# A nanobody against a Lokiarchaeota GRAM domain

Acidic side chains sit right beside isoleucines at this site, so a binder has to cover greasy surface without stranding the neighboring charges away from water. The target is a GRAM domain-containing protein from Candidatus Lokiarchaeota archaeon, and the binder is a nanobody (VHH). All structures and outcomes here are computed predictions, untested by experiment.

Target sequence: MVKLFGKKIRRILEKFNEGDIILVSKWANFFGQKSKGSKQVRGNGVLVLTKEELFFQMFLPKRILKVSINDIIDVKKESHHLRKTKYIDLLKVEFIIENGEEDSVAWWVKKLEDWITKIDVLIK

Starting nanobody: EVQLVESGGGLVQAGGSLRLSCAASGSISNLAYIGWYRQAPGKQRVVVASILRGGSTYYSNSVKGRFTISRDNAKNTVYLQMNSLKPEDTAVYYCWLRKFGGLEYWGQGTQVTVSS

Co-folded model of the target and the binder:
Amino acid sequence: MVKLFGKKIRRILEKFNEGDIILVSKWANFFGQKSKGSKQVRGNGVLVLTKEELFFQMFLPKRILKVSINDIIDVKKESHHLRKTKYIDLLKVEFIIENGEEDSVAWWVKKLEDWITKIDVLIK
Amino acid sequence: EVQLVESGGGLVQAGGSLRLSCAASGSISNLAYIGWYRQAPGKQRVVVASILRGGSTYYSNSVKGRFTISRDNAKNTVYLQMNSLKPEDTAVYYCWLRKFGGLEYWGQGTQVTVSS
């Protein structure tokens, strides 16, 4: 699985100078963007944090999401119900979109607390 | 606890200007953003403008180019300069403050009425 997307991951990360990258998740699971509604596709992709943006690119279908650090208004852990008694913790990022309304996105990532701490430092 | 007090509303003719003020008092640590919403008669409360902790500003499409939000951090006050006012800008304008962690605070509102 990692080998299947290894070339794609490398191509995605080549968009960034190595020294600018604060965090990378090569296998983040996208749980959706609030403004896109309930019928959007979930999937795995690469999540990258820099001083200027939070960048996500889904493997299949190809979808790119960028959130400027300057637009982020909160970062938190969100408990998400999967099924029955199963819950997982997600990285939830809240931000302002161009028309001044609030939006949010969520991912599952390894080392969730690292992501929360690093983003928190950048936006505070 | 935060208190928000709006002022500067009133009656103005179309094409005129008003400046709203929102004074924030109490504990304003961990401010994420502060801004203005408005509610016209019979309509939902909608965002007008906001200014983030870092100074970035955002405007609804209906007011972009006509309204300017600004902040005086020393006075803990946010302003909304409203130019080229139209009758459809008639509403109660609310100051709104959000802290990191999800706490929200609202002012009691100030009436703006734009006559044609």

Residues are numbered sequentially along each chain, without an antibody numbering scheme. Every swap is in the nanobody, and each step is compared with the working design, the best one so far.

## Step 1: L52I+R53H+S56K

In the nanobody's CDR2, Leu52 packs against the target's Asp71 and Ile96, while Arg53 grazes target Lys124 and Ser56 grazes target Asn70. The triple swap outperforms the start by a wide margin in silico and becomes the working design.

Ile52 rests on the target's Asp71 and Ile73, His53 brushes its Ile123, and Lys56 forms a salt bridge with Asp71. The new charge pair plausibly helps, as may removing a positive charge near Lys124, but the contributions cannot be separated.

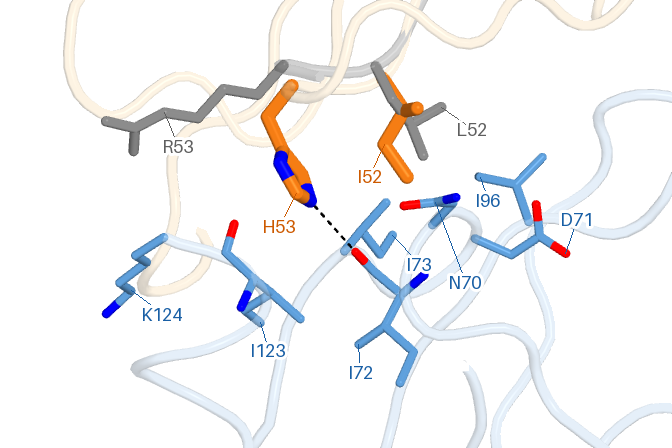
L52I+R53H near target Asp71, Ile73, Ile96, Ile123 and Lys124, with old side chains gray, new ones orange and target residues blue. The close-ups each come from a single predicted structure, whose polar contacts are dashed; some don't hold up in repeat predictions, and the text doesn't count them.

## Step 2: F100Y

Phe100, in CDR3, lies against the target's Ile73, Ile123 and Lys124. Tyrosine comes out level in the prediction, so phenylalanine stays.

The ring still covers Ile73 and Lys124, and a hydrogen bond to the Ile123 backbone replaces packing on that residue. The exchange appears roughly even.

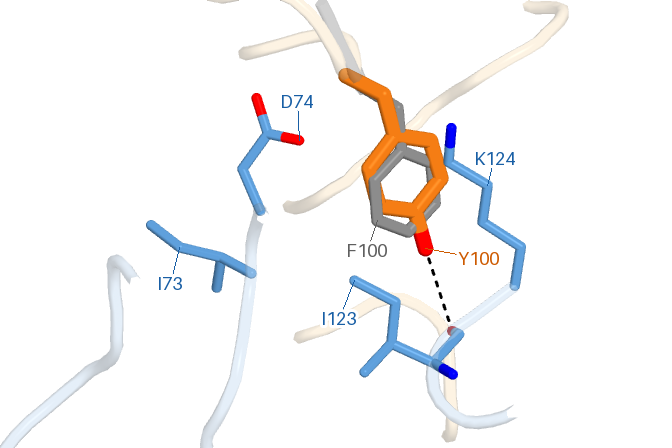
F100Y beside target Ile73, Asp74, Ile123 and Lys124.

## Step 3: N30G+I52L+K56R

Asn30 in CDR1 has no steady contact, Ile52 touches target Asp71 and Ile73, and Lys56 pairs with Asp71. The calculation strongly disfavors this combination, and it is dropped.

Gly30 stays out of contact, Leu52 adds target Ile96 to its partners, and Arg56 keeps the salt bridge. These contacts do not explain the loss.

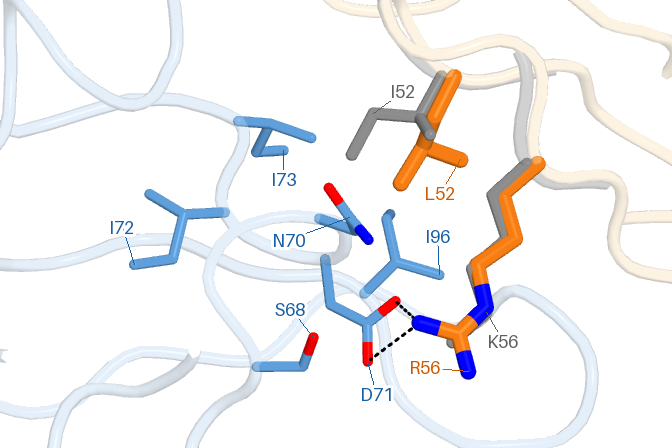
I52L+K56R near target Asn70, Asp71, Ile73 and Ile96.

## Step 4: H53R+K56T+Y58F

In CDR2, His53 grazes target Ile123 and Lys56 pairs with target Asp71. Tyr58 hydrogen-bonds to the target's Asp71 and Asn70 backbone and packs on its Ile96 and Gly100. The variant is predicted to bind far more weakly and is discarded.

It has no reliable modelled placement. Threonine lacks the charge and phenylalanine the hydroxyl that engage Asp71, so losing both may be the cause.

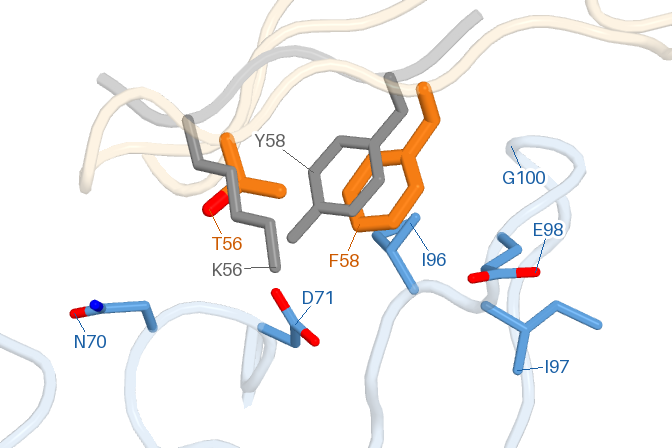
K56T+Y58F near target Asn70, Asp71, Ile96 and Gly100.

## Step 5: Y58M+F100E+G101R

Tyr58 spans target Asp71 and Ile96, Phe100 covers target Ile73, Ile123 and Lys124, and the backbone of CDR3's Gly101 hydrogen-bonds to target Asp74. This set falls far behind in the prediction and is not kept.

The complex cannot be modelled with confidence. Possible causes include the missing tyrosine hydroxyl, a new negative charge near Asp74, and a bulky side chain where the loop backbone meets the target.

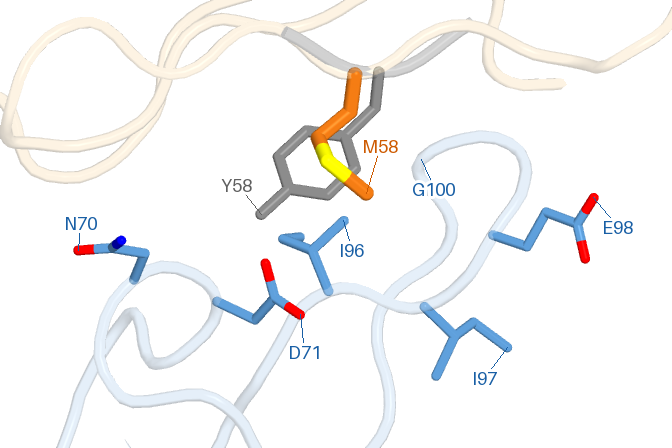
Y58M near target Asn70, Asp71, Ile96 and Gly100.

## Step 6: Y58R

Tyr58 hydrogen-bonds to the target's Asp71 and Asn70 backbone while lying on its Ile96 and Gly100. With arginine there, the nanobody is expected to be a weaker binder, so tyrosine remains.

Arg58 forms a salt bridge with Asp71 and packs on target Ile96 and Glu98, while the nanobody's Ile52 shifts from target Ile73 to Ile96. Since Lys56 already pairs with Asp71, another cation probably adds too little to replace a rigid ring that both packs and hydrogen-bonds.

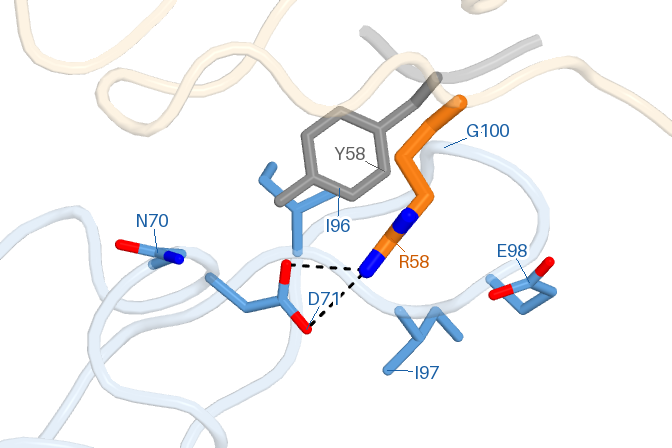
Y58R beside target Asp71, Ile96, Glu98 and Gly100.

## Step 7: Y33T+I52L+G101A

Tyr33 in CDR1 packs on target Ile73, Ile96 and Glu102. Ile52 touches target Asp71 and Ile73, and Gly101 bonds to target Asp74 through its backbone. Together the swaps underperform badly in silico and are set aside.

Thr33 makes no lasting contact, Leu52 trades Ile73 for Ile96, and Ala101 keeps the backbone bond. The nanobody's Glu104 also ends up near the like-charged target Glu102. Uncovering the isoleucines at position 33 is a likely cost, though it is not isolated here.

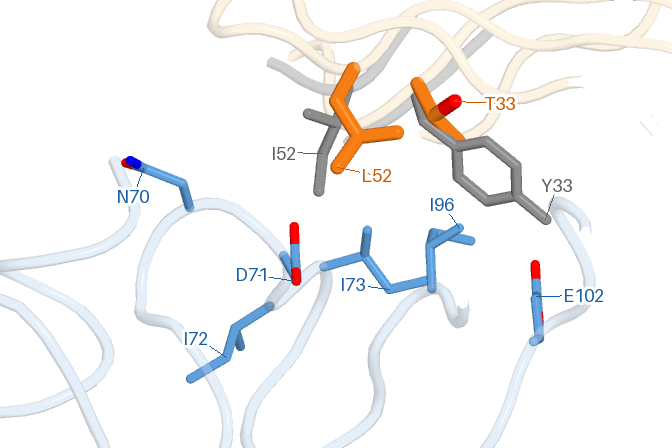
Y33T+I52L near target Asp71, Ile73, Ile96 and Glu102.

## Step 8: F100R

Phe100 packs against the target's Ile73, Ile123 and Lys124. The calculation favors arginine, which enters the working design.

Arg100 lies along target Asp74 and forms salt bridges with it and with Asp120. Its long, positively charged side chain reaches acids that an aromatic ring cannot neutralize, which apparently outweighs the lost hydrophobic packing.

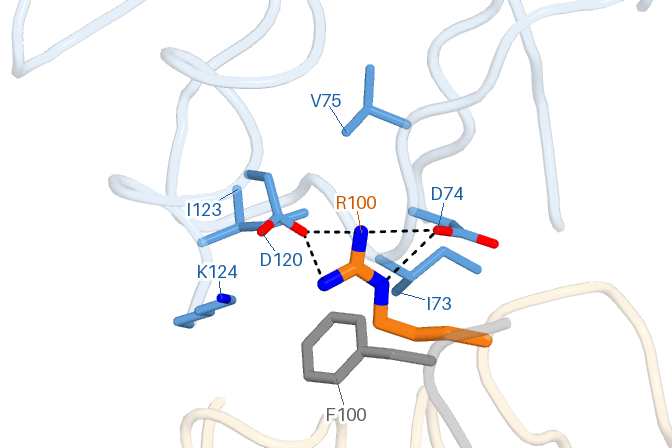
F100R among target Ile73, Asp74, Asp120, Ile123 and Lys124.

## Step 9: E104G

Glu104, in CDR3, has no steady contact with the target. Glycine comes out behind in the prediction, and the working design is unchanged.

Gly104 makes no contact either. Elsewhere, the nanobody's Trp96 gains a hydrogen bond to target Glu102 and Tyr58 gains packing on target Gly100, neither of which accounts for the decline.

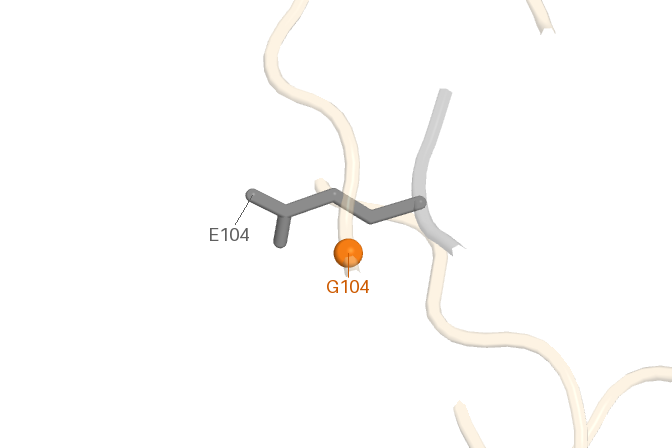
E104G, with no target residue close enough to be drawn.

## Step 10: G54T

Gly54 sits in CDR2 without a lasting target contact. The swap makes no appreciable difference in silico and is not adopted.

Thr54 only brushes target Asn70, while Ala32 picks up packing on target Ile73 and Tyr58 on target Gly100. The position seems to have room for a small side chain but little for it to grip.

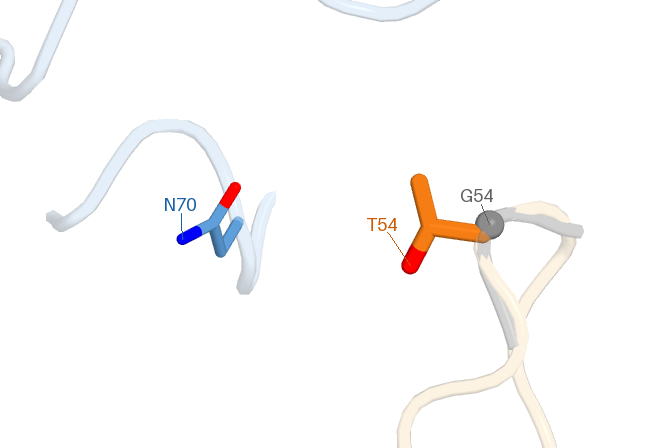
G54T beside target Asn70.

## Step 11: I52L+Y58A+R100Y

Ile52 packs on target Ile73, Tyr58 engages target Asp71 and Ile96, and Arg100 pairs with target Asp74 and Asp120. A much weaker binder is expected from these swaps, and none is kept.

Leu52 moves onto Asp71 and Ile96, and Ala58 scarcely reaches the target. Tyr100 packs on target Ile123 and Lys124 and hydrogen-bonds to the Ile123 backbone. Giving up polar contacts with the aspartates probably hurts, consistent with the single swaps at positions 58 and 100.

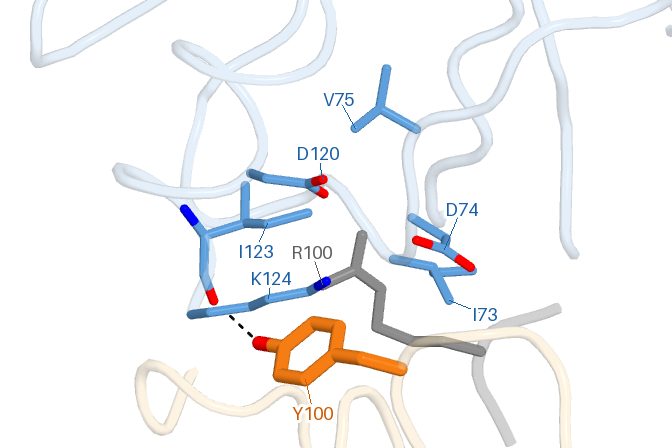
R100Y among target Asp74, Asp120, Ile123 and Lys124.

## Step 12: A32F+W96M+R98L

Ala32 in CDR1 grazes target Ile73, and Trp96 in CDR3 grazes target Glu102. Arg98, also in CDR3, forms salt bridges with target Glu94 and Glu102 despite the nearby positive charge of target Lys76. The variant is heavily disfavored by the calculation and goes no further.

No dependable binding mode emerges. Leucine cannot pair with the glutamates, and phenylalanine may crowd Ile73; either could be responsible.

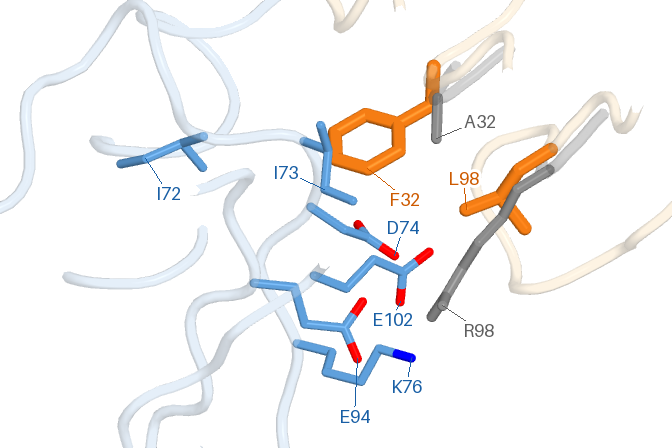
A32F+R98L, laid onto the earlier design's pose, near target Ile73, Lys76, Glu94 and Glu102.

## Step 13: I28T+G54T+E104G

Ile28 in CDR1, Gly54 in CDR2 and Glu104 in CDR3 all lack steady target contacts. The combination comes out far ahead in the prediction and becomes the working design.

Thr54 skims target Ile123, and the other new residues remain out of contact. Elsewhere, Ala32 packs on target Ile73, framework Val47 reaches target Asn99, and Tyr33 switches its hydrogen bond from target Glu102 to the target's Gly100 backbone.

Alone, G54T is neutral and E104G unfavorable, and I28T has no separate test. An indirect effect on loop shape or seating is possible, but the gain cannot be assigned to one swap.

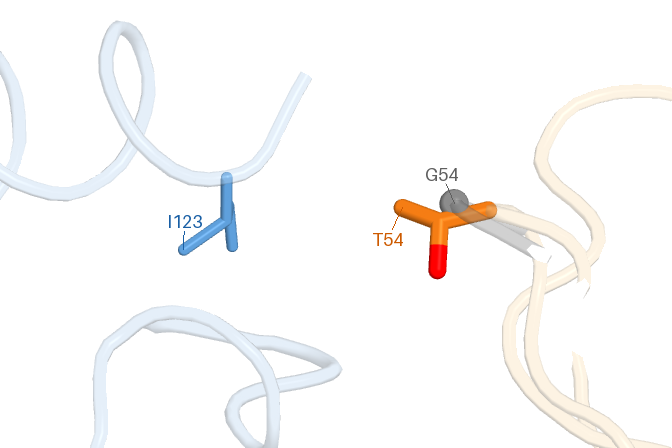
G54T beside target Ile123.

## Step 14: Y33R

Tyr33 packs on the target's Ile96 and Glu102 and hydrogen-bonds to its Gly100 backbone. The arginine variant is predicted to bind more weakly, so tyrosine is retained.

Arg33 keeps those contacts and adds a salt bridge with Glu102, but the nanobody's Trp96 loses its hydrogen bond to that glutamate. Arg98 already pairs with Glu102, so the extra charge may be redundant, and a flexible chain may cover Ile96 less well than a ring.

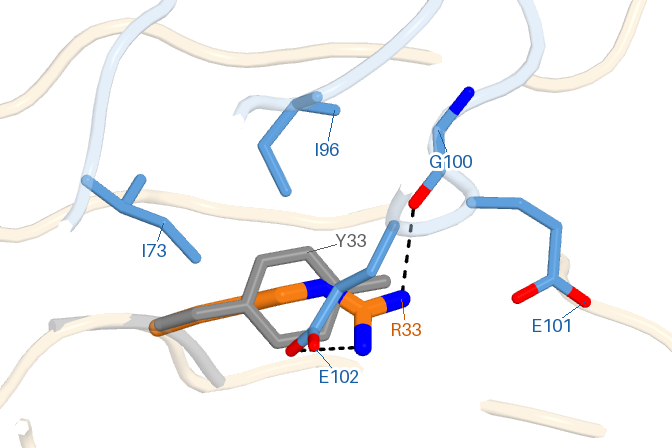
Y33R near target Ile96, Gly100 and Glu102.

## Step 15: N30G+H53R+R100F

Asn30 has no steady contact, His53 now hydrogen-bonds to the backbone of target Ile123, and Arg100 bridges target Asp74 and Asp120. This variant underperforms the working design in silico and is left behind.

Gly30 remains out of contact, and Arg53 bonds to the backbone of target Ile72 and Ile123. Phe100 packs on target Ile73, Asp74, Ile123 and Lys124. Although Arg98 picks up Asp74, the salt bridge to Asp120 is gone, a plausible cost given step 8.

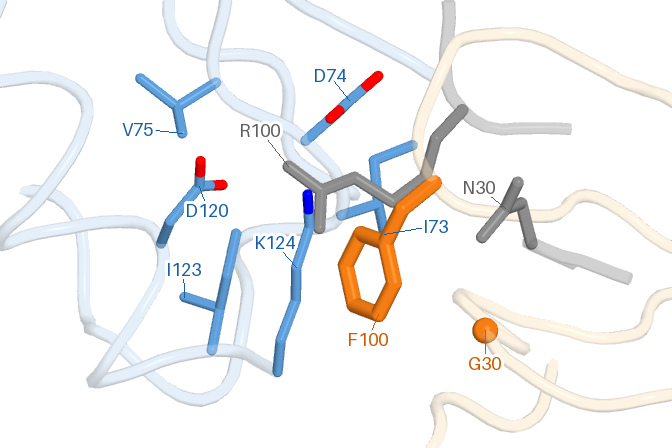
N30G+R100F, shown with target Ile73, Asp74, Asp120, Ile123 and Lys124.

## Step 16: Y58R+R98L+R100L

Tyr58 engages target Asp71, Ile96 and Gly100. Arg98 pairs with target Glu94 and Glu102, and Arg100 with target Asp74 and Asp120. The prediction puts the triple swap far behind, and it is dropped.

Where this variant sits on the target is uncertain. The likely problem is that the leucines strip CDR3 of its salt bridges, on top of a swap at position 58 that is unfavorable alone.

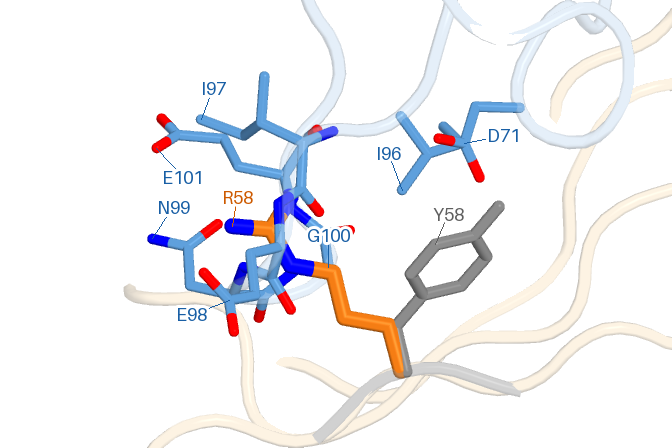
Y58R, laid onto the earlier design's pose, near target Asp71, Ile96, Glu98 and Gly100.

## Step 17: W96Y

The nanobody's Trp96 donates a hydrogen bond to target Glu102. Tyrosine is predicted to bind about as tightly, and tryptophan stays.

Tyr96 only grazes Glu102, but Tyr33 bonds to that glutamate in place of the target's Gly100 backbone. This handover may explain the even result.

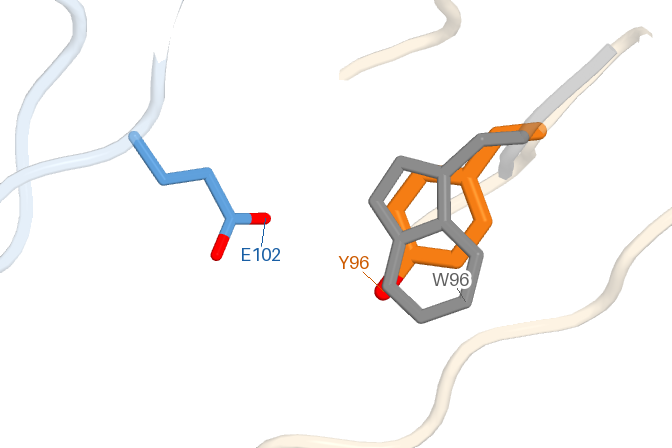
W96Y beside target Glu102.

## The final design

The best design overall comes from step 13 and carries I28T+L52I+R53H+G54T+S56K+F100R+E104G. It has a confidently modelled interface and is predicted to bind much more tightly than the start.

Final nanobody: EVQLVESGGGLVQAGGSLRLSCAASGSTSNLAYIGWYRQAPGKQRVVVASIIHTGKTYYSNSVKGRFTISRDNAKNTVYLQMNSLKPEDTAVYYCWLRKRGGLGYWGQGTQVTVSS

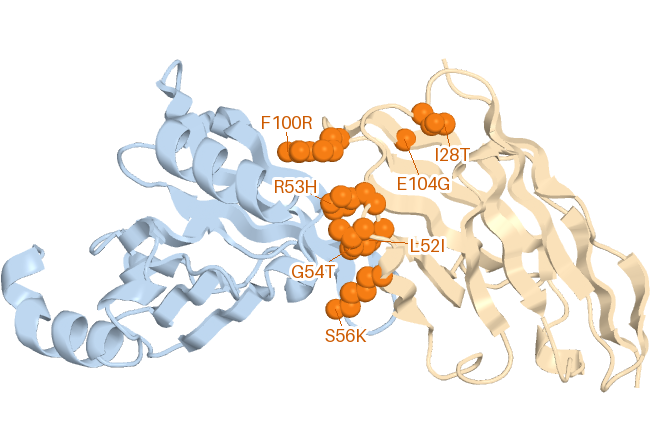
The whole final complex, with the target pale blue, the nanobody pale orange and side chains that differ from the start as orange spheres.

## What this target wants from a binder

The predictions favor positive charges placed where each has acidic partners of its own: Lys56 at target Asp71, Arg98 at target Glu94 and Glu102, and Arg100 at target Asp74 and Asp120. Only position 100 is tested alone, and there arginine is preferred to an aromatic ring.

Over the target's Ile73 and Ile96, they favor tyrosines at 33 and 58, which combine packing with hydrogen bonding, alongside Ile52 and a small Ala32. Every variant returning to Leu52 loses ground, though always with other swaps. His53 and Gly101 add hydrogen bonds at target Ile123 and Asp74. Position 96 accepts tryptophan or tyrosine, and Thr28, Thr54 and Gly104 are supported only as a set.

The calculations argue against replacing Tyr33 or Tyr58 with arginine, even for a new salt bridge, and against combinations that shrink those rings or put leucine in place of the CDR3 arginines.